The target was allograft inflammatory factor 1.

Target sequence: MSQSKDLQGGKAFGLLKAQQEERLDGINKHFLDDPKYSSDEDLQSKLEAFKTKYMEFDLNGNGDIDIMSLKRMLEKLGVPKTHLELKKLIREVSSGSEETFSYSDFLRMMLGKRSAILRMILMYEEKNKEHQKPTGPPAKKAISELP

Starting minibinder sequence: NRELRRLERRVERELARARREGRRILRRLSRMGSGSEDMILYLFALFIAELEMDALEKRLREIRRAKRRAQ

Structure prediction before any mutation:
């Protein structure tokens, strides 16, 4: 008697996901056209990968990630945060909400050449320096040549 | 002055925790092949760790400035 409910639910879910993906494709197009990112020759393939990974979050009706969805993903990745910590972090990065994180916010973080990555690399290099790696100037040394 | 020293030590411990978390994420990333499906989400986690470290470093500078004024 309620078989149509299950079939309608599955069909409605698929349409929702298709509509969400179409919205994200529109946002990707805006970033592709933005001169700020024009020097990234892999930009289109990066944006497609970012879209795919963003859709692994539980998205709300607006296509945004709420605090609980963010918390669940970070727990899965082994970096648990409290609700309060996440609220503060979202305030730092969200363009319009204290409690949601948009795809545009995600892209700005992922495409930013932020000092945190450089600082983490420097901290990692500092650890290797303590192991007395004998090197001259490291120019021309490719990452694939390191152990 | 004693309260400021306690707060400073607390923030220093939190910052050390956040840095260890970031190094753990970076170590995980360094073992991944290029094209690993999970690299993107671990890079996202690293940016989250960056935001936390920046906030704690800012807080620590504020506490140290207040300590100098109280001396």
């Amino acid at each position: 008697m309620s078989q149509s409910k299950d079939l309608q639910g599955g069909k409605a879910f698929g349409l929702l996901k298709a509509q969400q993906e179409e919205r994200l494709d529109g946002i990707n197009k805006h970033f592709l056209d933005d001169p700020k990112y024009s020097s990234d020759e892999d930009l289109q393939s990066k944006l497609e990968a970012f879209k795919t990974k963003y859709m692994e979050f539980d998205l709300n009706g607006n296509g945004d990630i709420d605090i609980m969805s963010l918390k669940r993903m970070l727990e899965k990745l082994g970096v648990p945060k409290t609700h309060l910590e996440l609220k503060k972090l979202i305030r730092e990065v969200s363009s319009g909400s204290e409690e949601t994180f948009s795809y545009s916010d995600f892209l700005r973080m992922m495409l930013g050449k932020r000092s945190a990555i450089l600082r983490m690399i420097l901290m990692y290099e500092e650890k290797n320096k303590e192991h007395q790696k004998p090197t001259g100037p490291p120019a021309k040394k490719a990452i694939s040549e390191l152990p | 002055n004693r309260e400021l020293r306690r707060l400073e030590r607390r923030v220093e411990r939190e910052l050390a925790r956040a840095r260890r978390e970031g190094r753990r994420i970076l170590r995980r990333l360094s073992r991944m092949g290029s094209g690993s499906e999970d690299m993107i989400l671990y890079l996202f986690a690293l940016f989250i760790a960056e935001l936390e470290m920046d906030a704690l470093e800012k807080r620590l500078r504020e506490i140290r400035r207040a300590k100098r004024r109280a001396q």

All structures and effects on binding described here were predicted by computation, and none was tested experimentally.

Round 1 introduced A45L, and predicted binding fell sharply. Ala45, in the binder's second helix, had made only glancing contact with Leu74, Leu77 and Val79 of the target, and the variant could not be placed reliably in a complex. Although leucine suits such hydrophobic neighbours chemically, the site probably had too little room for it.

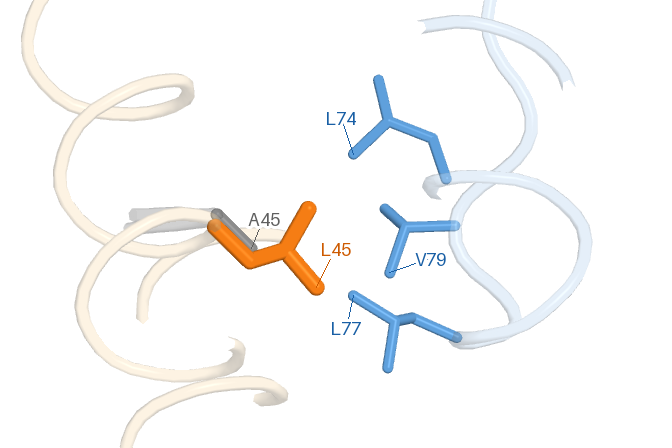
Close-up of A45L with target Leu74, Leu77 and Val79, showing the old side chain in gray, the new one in orange and target residues in blue. Throughout, dashed lines are the polar contacts of just the one model drawn; a bond that most other predictions lack is treated as absent in the text.

The E21R variant of round 2 was predicted to be an impaired binder. In the parent, Glu21 of the first helix lay against target Val79 and formed a salt bridge with Lys81. No dependable binding mode emerged with arginine, plausibly because the charge reversal turned attraction to that lysine into repulsion.

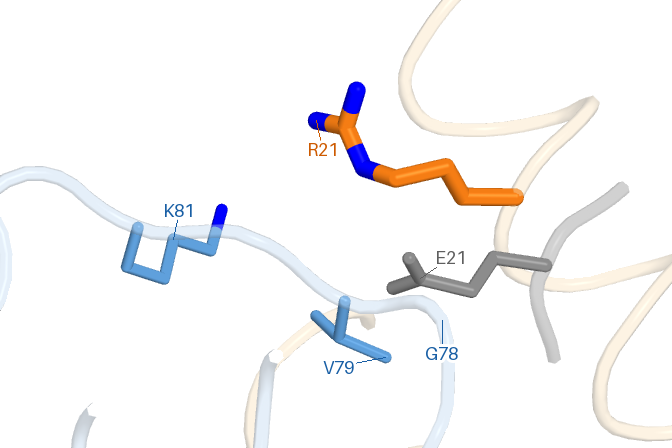
E21R with target Gly78, Val79 and Lys81.

In round 3, I40G gave a binder likely to be far looser than the parent. Ile40, early in the second helix, had rested on target Ala49, Phe50 and Lys53, whereas the variant's position on the target was uncertain. Glycine offers no side chain to bury and tends to destabilize helices, and either could account for the loss.

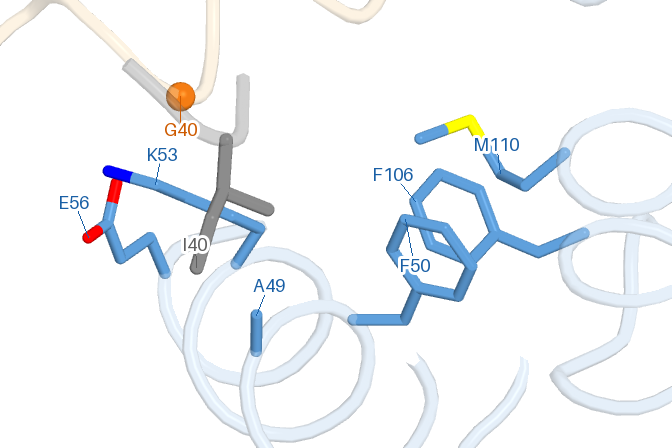
I40G with target residues including Ala49, Phe50 and Lys53.

Round 4 tested L46M, and predicted binding deteriorated greatly relative to the parent. Leu46 of the second helix had only brushed target Ile117 and Met120, yet methionine left the complex without a well-defined arrangement. Such light contacts did not explain so large an effect.

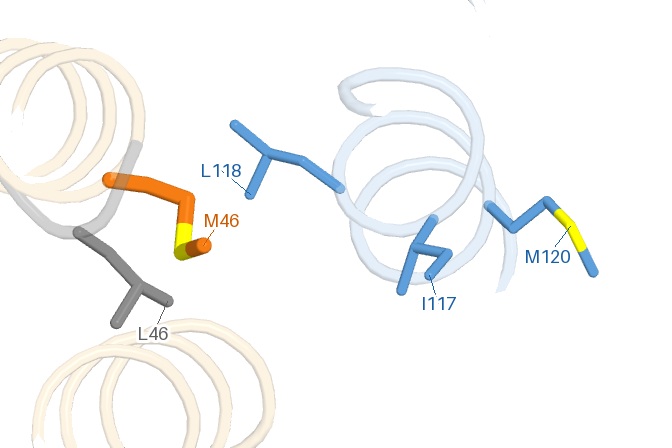
L46M with target Ile117, Leu118 and Met120.

With E52Q in place in round 5, the modelled binder appeared to outbind the parent. Glu52 of the second helix had formed a salt bridge with target Lys81 but also sat close to the like-charged Glu85. Gln52 hydrogen-bonded to both. A neutral amide can donate and accept hydrogen bonds, so it probably relieved the repulsion while keeping a link to the lysine. This variant became the parent.

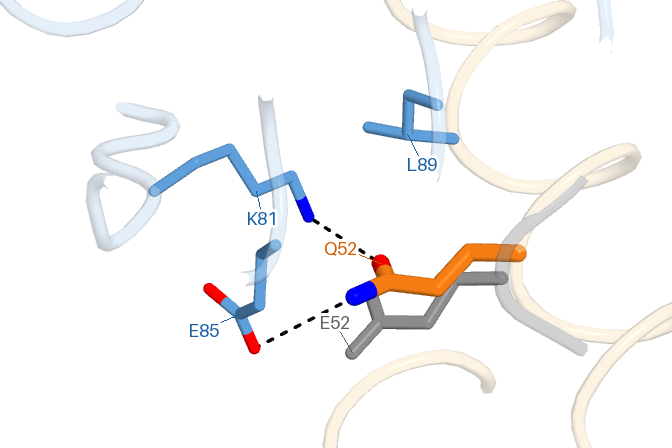
E52Q with target Lys81, Glu85 and Leu89.

Round 6 combined G22W and L41V, and predicted binding dropped steeply. Gly22 in the first helix had no consistent target contact, while Leu41 in the second was nestled among target Lys53, Phe57, Met73 and Leu77. The variant yielded no reliable complex. The shorter valine may have underfilled that site, or tryptophan may have crowded the binder's own fold; the two effects could not be separated.

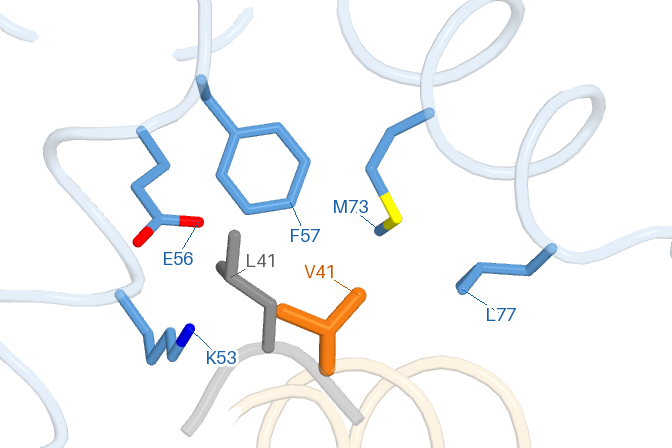
L41V with target residues including Lys53, Phe57, Met73 and Leu77.

The E50D variant of round 7 was predicted to be an improved binder. In the parent, Glu50 of the second helix only grazed target Ser115. Asp50 lay against Ala116 and formed a salt bridge with Arg119, suggesting that the shorter side chain presented the same charge in a more useful position. Binder Leu26 also gained contact with target Ile121, and binder Phe47 with Lys113 and Ile117. E50D was carried forward alongside E52Q.

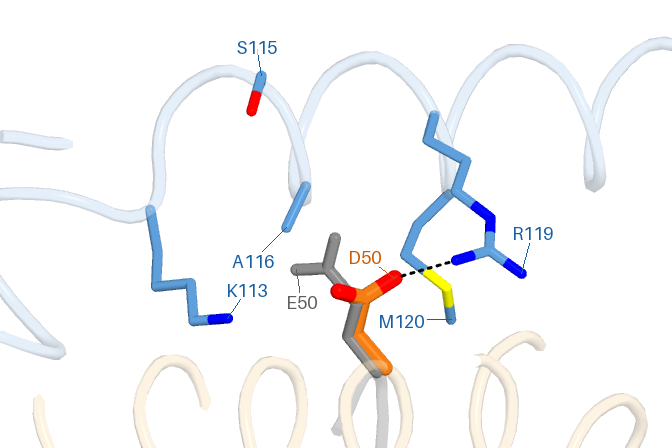
E50D with target residues including Ser115, Ala116 and Arg119.

In round 8, F44L and L51I together gave a binder likely to be looser than the parent. Phe44 of the second helix had filled a hydrophobic pocket lined by target Phe57, Leu70, Phe101, Phe106, Met109 and Met110, of which Leu44 reached only Phe106. Further along the helix, position 51 exchanged target Val93, Met109 and Lys113 for Leu89, Glu92 and Arg114. The binder shifted, and its Glu37 lost a backbone hydrogen bond to target Lys53. The underfilled pocket was a plausible cause, though this round alone could not establish it.

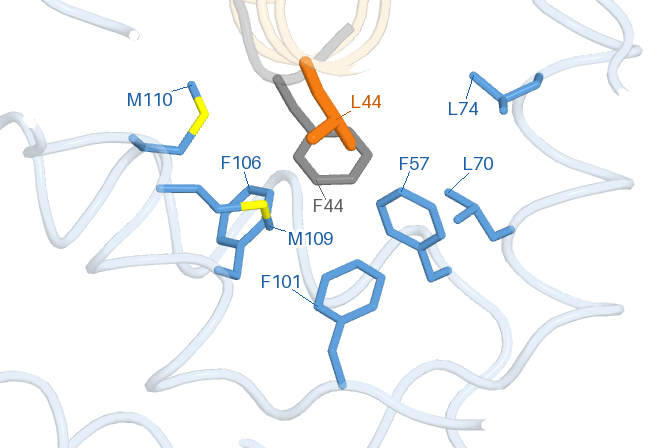
F44L with target residues including Phe57, Leu70, Phe101, Phe106, Met109 and Met110.

Round 9 tested L51I alone, and predicted binding remained essentially unchanged relative to the parent. Ile51 kept target Val93 and traded Met109 and Lys113 for Leu89 and Glu92. The binder again shifted, losing contacts with target Met120 and Ile121 while its Phe47 and Asp50 engaged Arg114. Either aliphatic side chain therefore seemed acceptable here, which pointed to F44L as the main liability in round 8. The parent was retained.

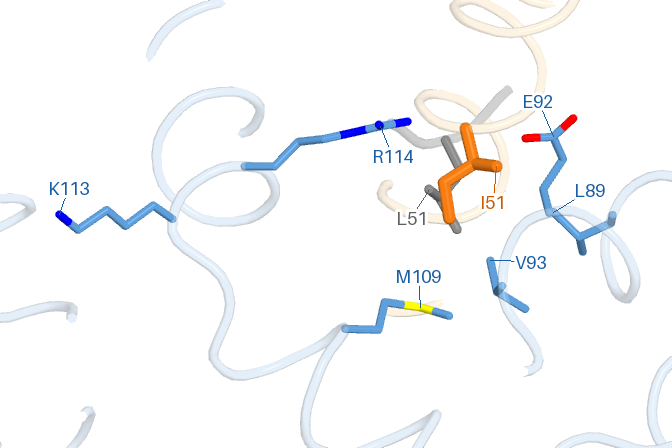
L51I with target residues including Leu89, Glu92, Val93 and Met109.

With F47I and A55L in place in round 10, the binder was predicted to outperform the parent. Both lay in the second helix. Ile47 preserved the contacts of Phe47 with target Met109 and Met110 but replaced Lys113 and Ile117 with Ser115 and Leu118. Leu55 reached target Glu92, where alanine had no stable partner. The binder settled into a different position, bringing its Leu26 and Leu29 onto target Leu122 and giving up contacts with Met120, although its Arg17 now approached the like-charged Lys81. Better overall nonpolar packing may explain the gain, but neither mutation could be credited individually. Both were carried forward.

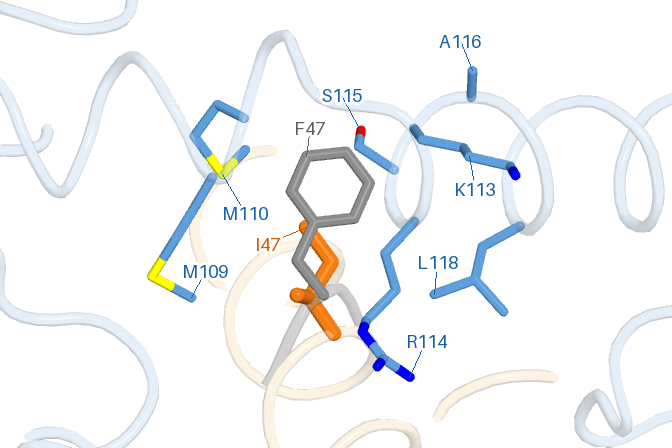
F47I with target residues including Met109, Met110, Ser115 and Leu118.

Round 11 introduced L43E, and predicted binding held steady. Leu43 of the second helix had rested on target Met110 and Arg119, whereas Glu43 formed a salt bridge with Arg119. The new charge pair may have roughly offset the lost hydrophobic contact, and the mutation was not kept.

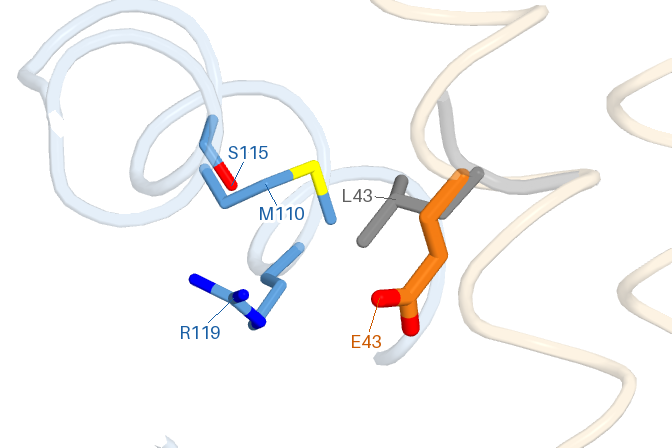
L43E with target Met110, Ser115 and Arg119.

The L43W variant of round 12 was predicted to be equivalent to the parent. Trp43 kept target Met110 and Arg119 and extended to Leu118 and Leu122. However, binder Ile47 lost Leu118 and binder Leu29 lost Leu122, so the large ring seemed mainly to take over existing contacts. Position 43 thus tolerated both charge and bulk without evident benefit, and leucine stayed.

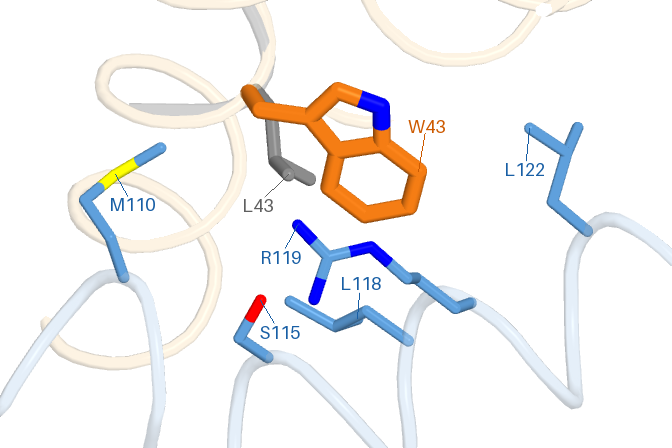
L43W with target residues including Met110, Leu118, Arg119 and Leu122.

In round 13, R19M with F44K gave a binder expected to be much looser than the parent. Arg19 of the first helix had no lasting contact with the target, whereas Phe44 occupied its hydrophobic pocket. No credible complex was obtained. Burying a charged lysine among aromatic and aliphatic side chains would be costly, making F44K the likelier cause, although it was not tested alone.

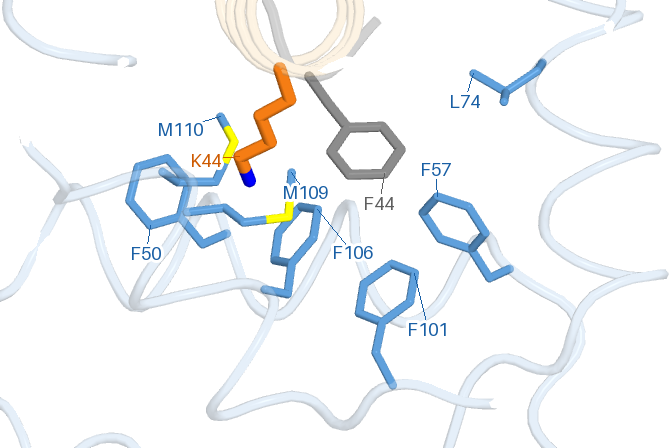
F44K, with the variant laid onto the parent's pose, among target residues including Phe57, Phe101, Phe106 and Met109.

Round 14 paired L46R with I48M, both in the second helix, and predicted binding persisted at the parent's level. Arg46 retained the contact of Leu46 with target Leu118 but lost Ile143, while Met48 added Leu89 to the Met109 contact made by isoleucine. Ser34 in the binder's loop gained a hydrogen bond to target Glu126, and binder Leu26 lost Leu122. Gains and losses may have cancelled, and neither mutation was kept. The contacts did not show why arginine was tolerated at position 46 when methionine had not been, though the parent and the accompanying mutation differed.

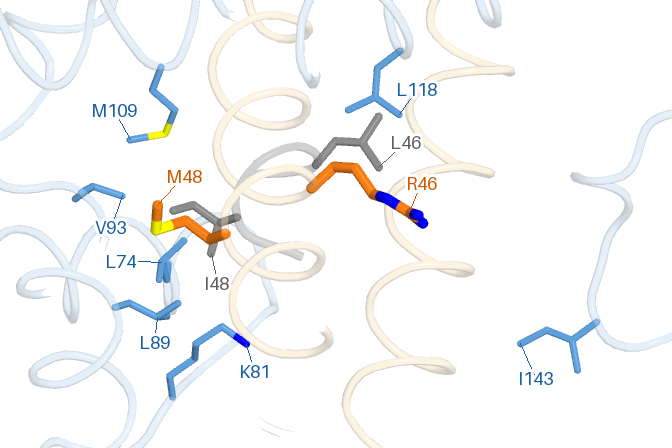
L46R and I48M with target residues including Leu89, Met109, Leu118 and Ile143.

With R23K in place in round 15, the modelled binder appeared to match the parent. Arg23 of the first helix had touched Pro147 at the target's C-terminus, while lysine found no regular partner. Binder Arg17 lost both its salt bridge with target Glu85 and its unfavorable proximity to Lys81. The proline contact seemed dispensable, and the parent stood.

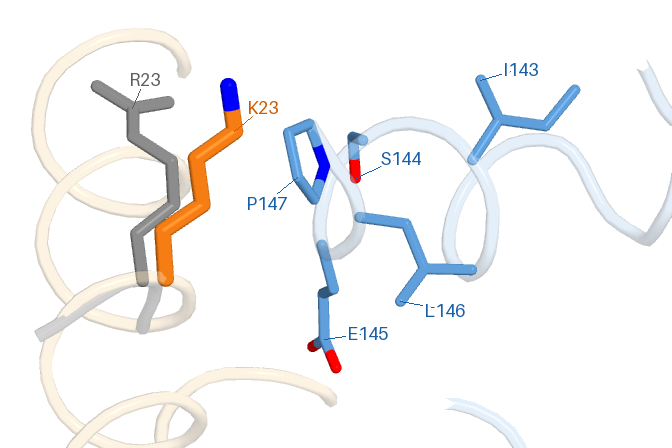
R23K with target residues Ile143 to Pro147.

Round 16 combined R23S and D38P, and predicted binding fell heavily. In the parent, Arg23 touched target Pro147 and Asp38 only skimmed Lys53; the variant had no clearly defined placement. Since the Pro147 contact had appeared expendable, the more probable cause was proline distorting the start of the second helix, just ahead of binder Ile40 and Leu41. An effect of serine could not be excluded.

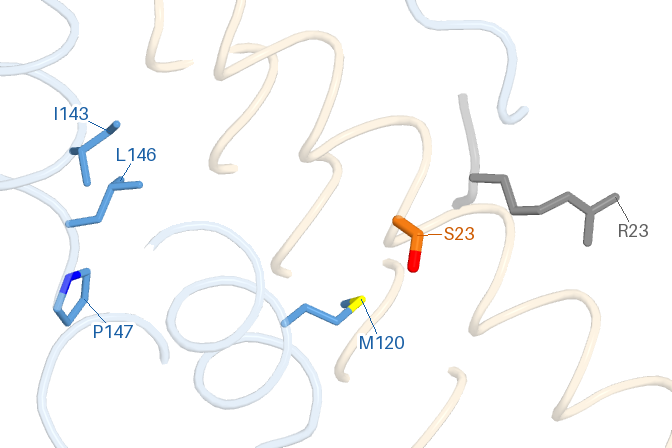
R23S with target Met120, Ile143, Leu146 and Pro147.

The Y42M variant of round 17 was predicted to be a comparable binder. Tyrosine and methionine at this second-helix position both lay against target Leu77, and binder Ile48 picked up a contact with Lys81. Nonpolar contact apparently sufficed without the ring or its hydroxyl, but the mutation offered no advantage and was not adopted.

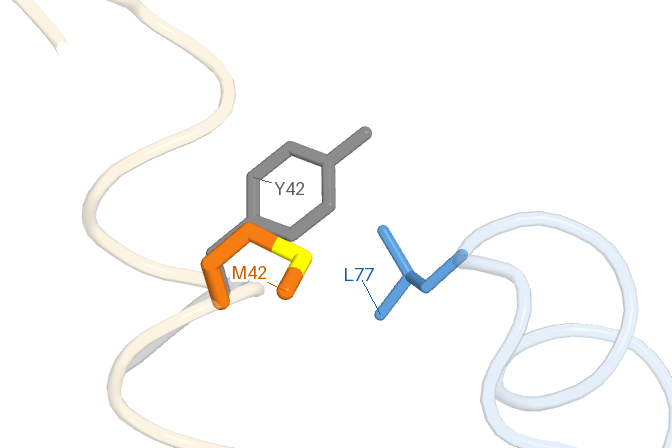
Y42M with target Leu77.

In round 18, R19Q gave a binder likely to be on par with the parent, which was retained. Neither arginine nor glutamine at this first-helix position engaged the target consistently. The charge therefore seemed unimportant, further implicating F44K in round 13.

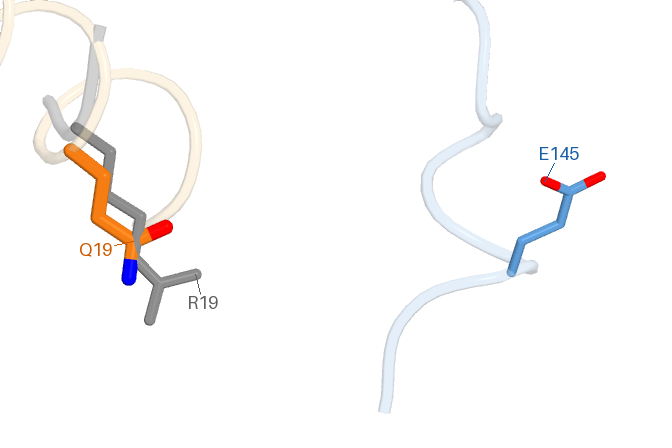
R19Q with target Glu145.

Round 19 tested F44D with L51F, and predicted binding worsened drastically relative to the parent. Phe44 had filled the hydrophobic pocket and Leu51 had rested on target Leu89 and Arg114, but the variant could not be positioned with any certainty. Aspartate would leave the pocket largely empty and bury a charge, consistent with the losses in the other variants that replaced Phe44. The larger side chain at position 51 may also have contributed.

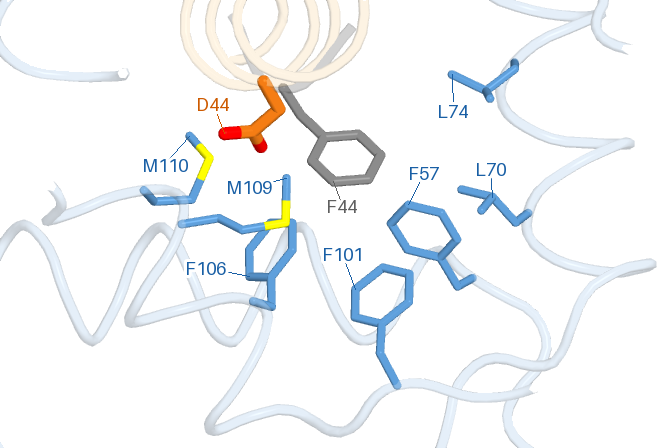
F44D, with the variant laid onto the parent's pose, among target residues including Phe57, Leu70, Phe101 and Phe106.

The best design overall was that of round 10, carrying F47I, E50D, E52Q and A55L. It was predicted to bind far better than the starting design, and its interface was modelled with confidence.

Final sequence: NRELRRLERRVERELARARREGRRILRRLSRMGSGSEDMILYLFALIIADLQMDLLEKRLREIRRAKRRAQ

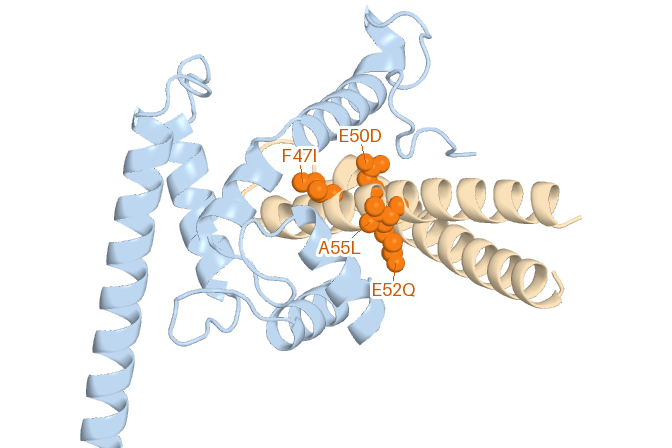
The whole final complex, with the target in pale blue, the binder in pale orange and side chains that differ from the start as orange spheres.

For this target, the predictions favored a hydrophobic helical face centered on binder Phe44, whose ring filled the pocket formed by target Phe57, Leu70, Phe101, Phe106, Met109 and Met110. Binder Ile40 and Leu41 extended that face over target Phe50, Met73 and Leu77, and a small alanine was preferred to leucine at position 45. Leucine or isoleucine served at position 51, and Ile47 with Leu55 was favored as a pair.

Around this core, the predictions favored polar groups matched to their neighbours: an acidic residue at binder position 21 facing target Lys81, a neutral amide at 52 between Lys81 and Glu85, and a short aspartate at 50 near the target's arginines, paired with Arg114 in the final complex. Binder positions 19, 23, 42 and 43 accepted some substitutions without predicted gain. The changes to avoid were a positive charge at 21, glycine at 40, bulk at 45 and, for unclear reasons, methionine at 46. Variants with several mutations also argued against proline at 38, a shorter side chain at 41 and, most consistently, a smaller or charged residue in place of Phe44.